Biochemist: Which surface does this minibinder cover on its target, a helix-turn-helix protein from Bacillota?

Target: MKKDTYNVEGIEIEVEHIDRNDGNRERRLVAYQFKAIREQSGMNRKEFSEWLGIPYRTMQEWELGRRQMPDYVLRLIAYKVKMEKERGNL

Starting binder: FKELLEALNQGSTNVSFEEFEAVRSKHGDAWIPGDREQAIKGLYRLAMEAAKESPAFFISFMKQAVRAAQ

Structural biologist: It covers the target's helices and loops from L52 to P70, and the following helix, which presents Y72, R75, L76, Y79, K80 and R87. The binder meets them with a loop and its third and fourth helices. All structures and binding outcomes here are computed predictions, not measurements.

Biochemist: Call the best design so far the parent. How does the first trial, H27→E + G42→S, turn out?

Structural biologist: Predicted binding improves, and both edits stay. In the binder's loop, E27 lies against target P70 and Y72, as histidine does. On helix 3, serine replaces a glycine that hardly reaches the target and hydrogen-bonds to the target's G53 backbone. That bond may help, but neither edit is tested alone.

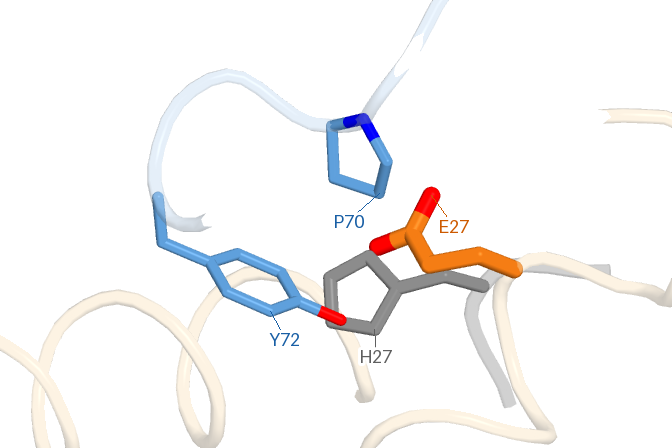
H27→E beside target P70 and Y72, with the old side chain gray, the new one orange and target residues blue. Only one of the repeated predictions is pictured each time, with dashes for its possible hydrogen bonds; the description keeps to bonds found in a majority of the models.

Biochemist: Would D35→E hurt the binder's grip?

Structural biologist: Yes, it is expected to weaken binding. The longer helix 3 side chain keeps target P55 and adds hydrogen bonds to T58, but the binder's loop loses backbone bonds to target R67 and W62, which may outweigh the gain here.

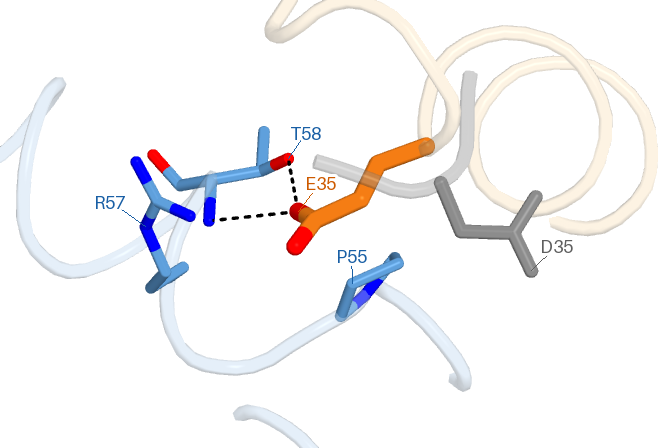
D35→E beside target P55, R57 and T58.

Biochemist: Does binding get worse or better with E27→P + D35→E?

Structural biologist: Worse, the prediction says. Proline gives up target P70 and Y72. Binder E35 again bonds to target T58, while binder A30 and W31 swap backbone partners, suggesting a shifted loop.

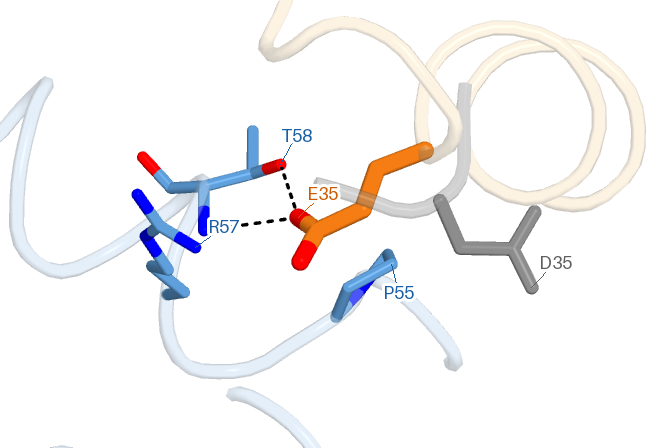
D35→E near target P55, R57 and T58.

Biochemist: Compared with the parent, does W31→F improve binding?

Structural biologist: No, modelled binding declines. The loop tryptophan spans target W62, M69, P70 and V73. Phenylalanine touches only W62 and loses the backbone bond to it, so the smaller ring probably underfills this patch.

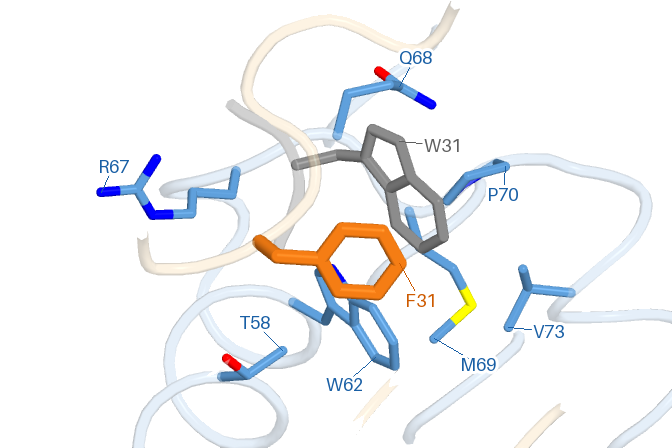
W31→F among target W62, M69, P70 and V73.

Biochemist: Would the binder bind better or worse after L46→Y + E53→R?

Structural biologist: Far worse in the prediction, with no reliable bound arrangement to inspect. In the parent's helix 3, L46 nestles against target L76 and K80, and E53 pairs with the target's basic side chains. Crowding by tyrosine and repulsion of arginine are both plausible.

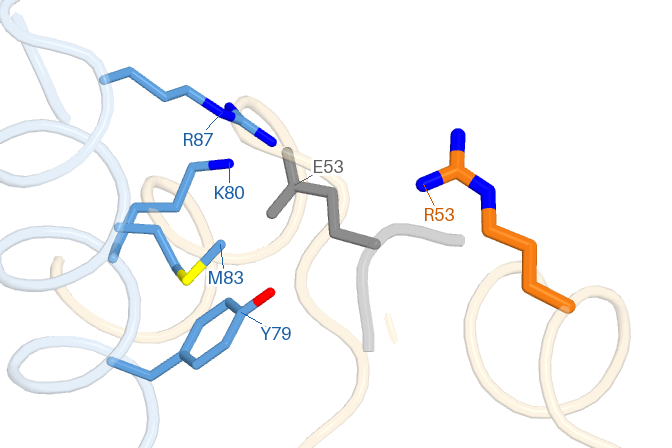
E53→R, laid onto the parent's pose, near target Y79, K80, M83 and R87.

Biochemist: Characterise the outcome of S60→T + F61→D.

Structural biologist: Greatly impaired binding is predicted. On helix 4, position 60 loses its hydrogen bond to target R75. Aspartate forms a salt bridge with R75 but abandons phenylalanine's packing on target Y72 and L76. The charge pair apparently cannot cover the combined losses.

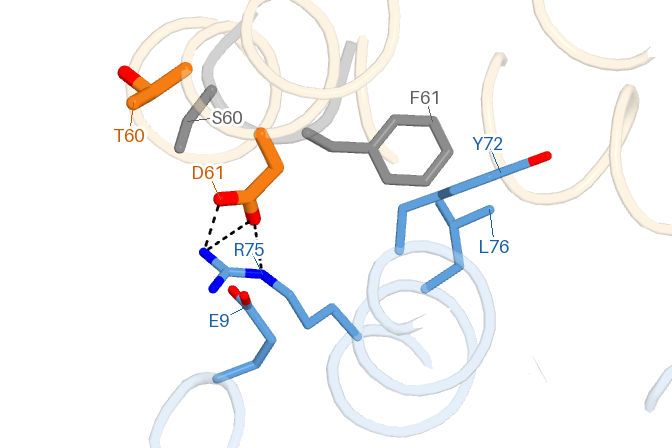
S60→T + F61→D near target E9, Y72, R75 and L76.

Biochemist: Would A30→G loosen the grip?

Structural biologist: Yes, predicted binding weakens. This loop residue's backbone bond moves from target R67 to W62. Glycine's flexibility may also make the loop costlier to hold in place.

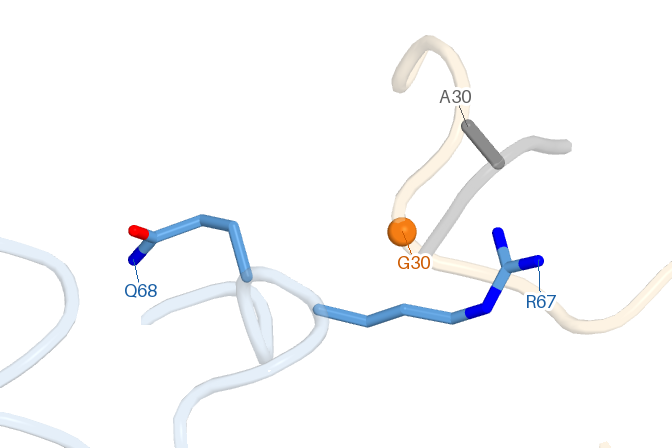
A30→G beside target R67 and Q68.

Biochemist: Is binding worse or better with R24→L?

Structural biologist: Better, by the prediction, and L24 joins the parent. Arginine on helix 2 only grazes target Y72, whereas leucine rests against it, and binder E27 gains a hydrogen bond to the same tyrosine. A nonpolar side chain seems to suit that ring.

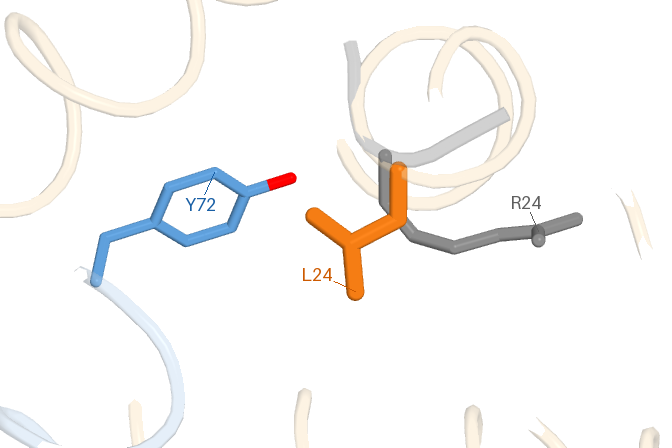
R24→L beside target Y72.

Biochemist: Does E27→Q + Q38→K improve on that parent?

Structural biologist: No, computed binding is on a par, so the parent stays. Hydrogen bonds to target Y72 and the G53 backbone disappear, while packing on target P70, Y72 and P55 persists. Those bonds appear dispensable in this combination.

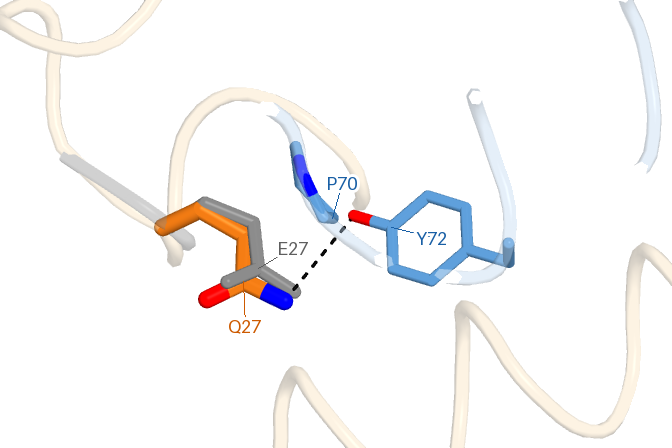
E27→Q beside target P70 and Y72.

Biochemist: Would it bind better or worse after F61→Y?

Structural biologist: Far worse, as modelled. The ring still meets target Y72 and L76, and binder A39 loses touch with target P55, which hardly explains such a drop. The added hydroxyl may be poorly accommodated in a snug, nonpolar site.

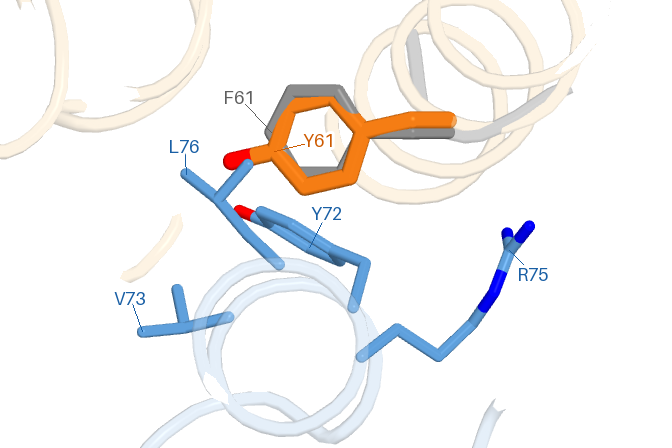
F61→Y among target Y72, V73, R75 and L76.

Biochemist: What is the outcome of A50→E + S54→W?

Structural biologist: Predicted binding is greatly impaired. Both small residues originally touch target Y79. Glutamate adds salt bridges to target K80 and R87, and tryptophan reaches M83. Yet binder L24 and E27 lose contacts around target Y72 and P70, so bulk at one end may lever the other away.

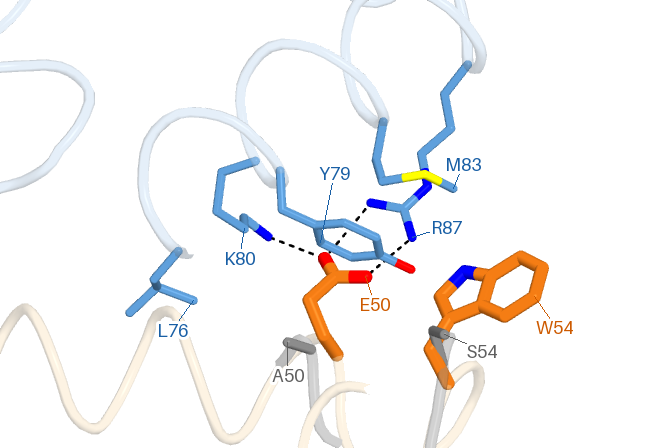
A50→E + S54→W near target Y79, K80, M83 and R87.

Biochemist: Would D35→E + K41→E hurt the grip?

Structural biologist: No, it is predicted to improve it, and both are carried forward. Binder E35 packs against target P55 and bonds to T58, which aspartate only brushes. The loop again loses backbone bonds, but now binder D29 gains a salt bridge to target R27 and a backbone bond to Q68. Position 41, on helix 3, has no lasting target contact either way. Since D35→E alone fares worse on an earlier parent, the difference may come from E41 acting indirectly, from L24, or from both.

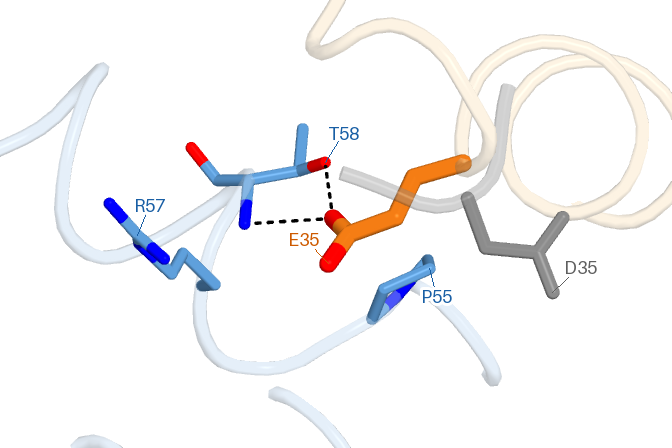
D35→E with target P55, R57 and T58.

Biochemist: Does D29→E make binding worse or better?

Structural biologist: Neither is expected, and the parent stays. Glutamate keeps the salt bridge to target R27 and the backbone pairing with Q68. Its other contacts with Q68 go, apparently at little cost.

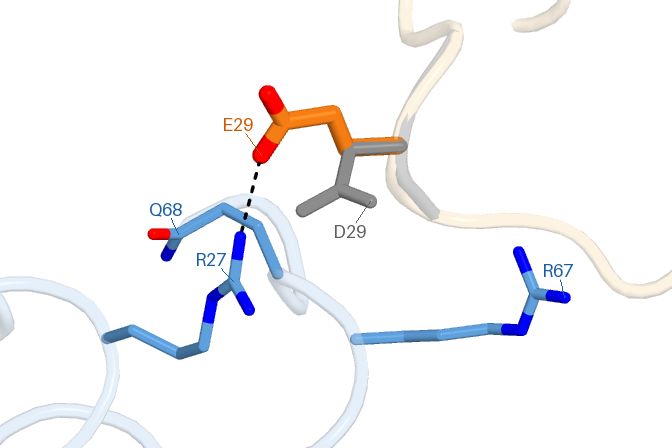
D29→E near target R27, R67 and Q68.

Biochemist: Against the parent, does E27→Y improve binding?

Structural biologist: No, predicted binding falls sharply. Glutamate fits against target P70 and bonds to Y72, whereas the tyrosine variant cannot be placed with confidence. The ring may be too large, but no contacts confirm that.

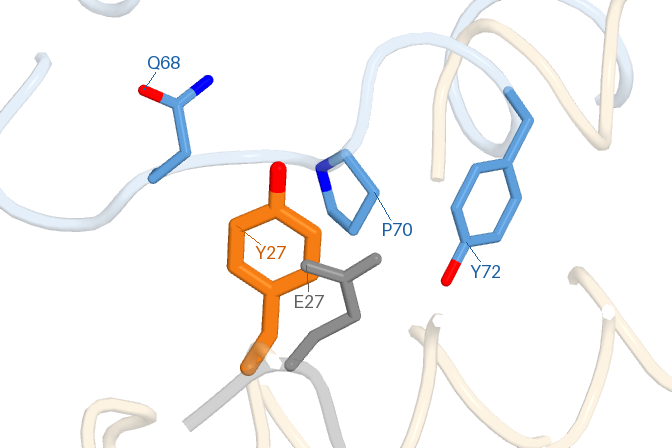
E27→Y, laid onto the parent's pose, near target Q68, P70 and Y72.

Biochemist: Better or worse after M48→Q + F61→V?

Structural biologist: Similar in the prediction, so neither is kept. Position 48 on helix 3 makes no stable target contact. Valine trades target Y72 and L76 for packing on R75, suggesting that a smaller nonpolar residue is tolerable, at least in this pair.

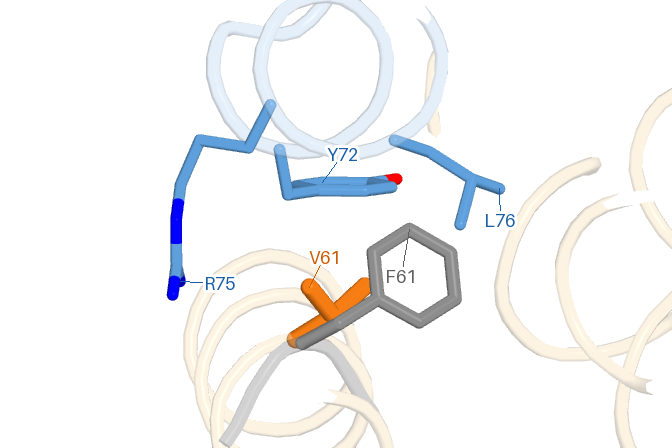
F61→V near target Y72, R75 and L76.

Biochemist: Characterise Q38→K on its own.

Structural biologist: Predicted binding is unchanged, and glutamine stays. Both side chains lean on target P55, presumably through their hydrocarbon stems.

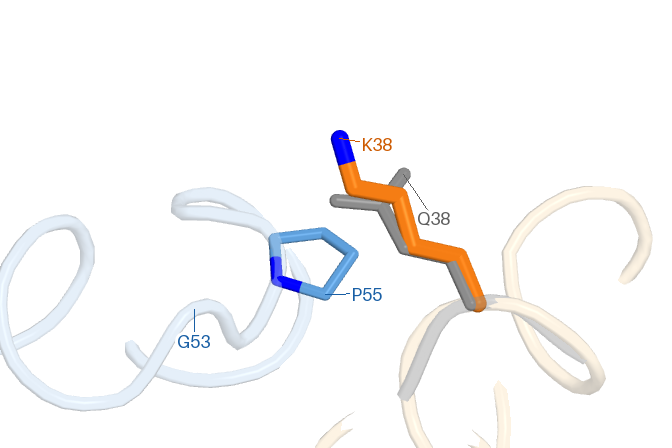
Q38→K beside target G53 and P55.

Biochemist: Would A65→L weaken the grip?

Structural biologist: Yes, greatly, according to the prediction. This helix 4 position still touches target Y72, but binder D29 loses its links to target R27 and Q68. Leucine may act as a wedge where alanine fits.

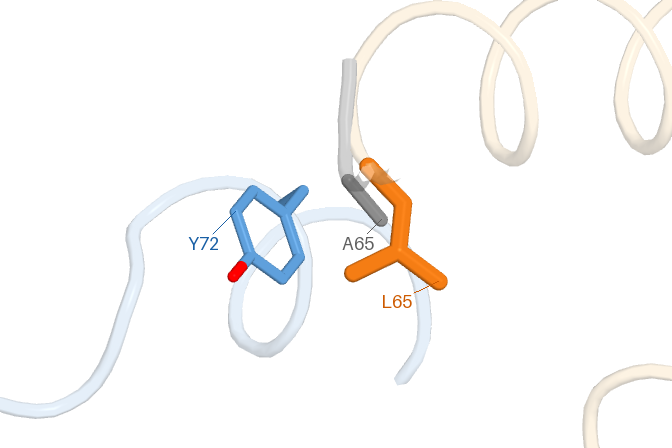
A65→L beside target Y72.

Biochemist: Which design comes out best overall?

Structural biologist: The one carrying R24→L + H27→E + D35→E + K41→E + G42→S. It is predicted to bind far better than the start, with a confidently modelled interface.

Final binder: FKELLEALNQGSTNVSFEEFEAVLSKEGDAWIPGEREQAIESLYRLAMEAAKESPAFFISFMKQAVRAAQ

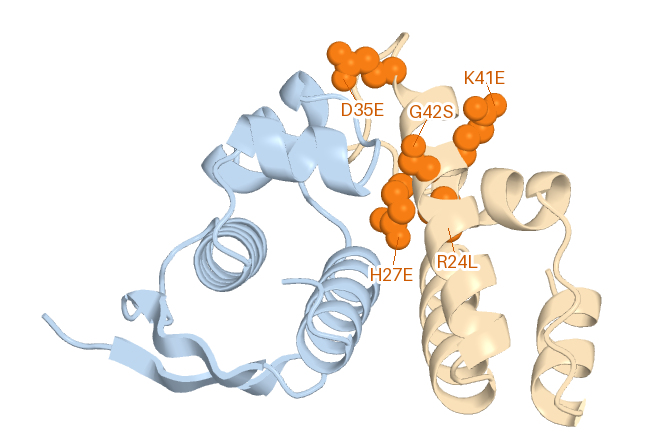
The final complex, with the target pale blue, the binder pale orange and side chains that differ from the start as orange spheres.

Biochemist: What does this target want from a binder?

Structural biologist: The predictions favor close packing around target Y72: leucine at binder position 24, glutamate or perhaps glutamine at 27, a nonpolar phenylalanine or valine at 61, and alanine at 65. In the binder's loop they favor A30, W31 and an acid at 29 facing target R27. Binder S42 and E35 supply hydrogen bonds to target G53 and T58, though each gains only alongside another edit. Binder E49 and E53 complement target K80 and R87, while binder L46 and F57 cover target L76, and binder S60 and Q64 bond to target R75.

The predictions disfavor tyrosine at binder 27 or 61, leucine at 65, glycine at 30 and a smaller ring at 31. Paired edits also caution against proline at 27, aspartate at 61, arginine at 53 and extra bulk at 46, 50 or 54. Added local contacts seem to help only when the rest of the interface stays seated.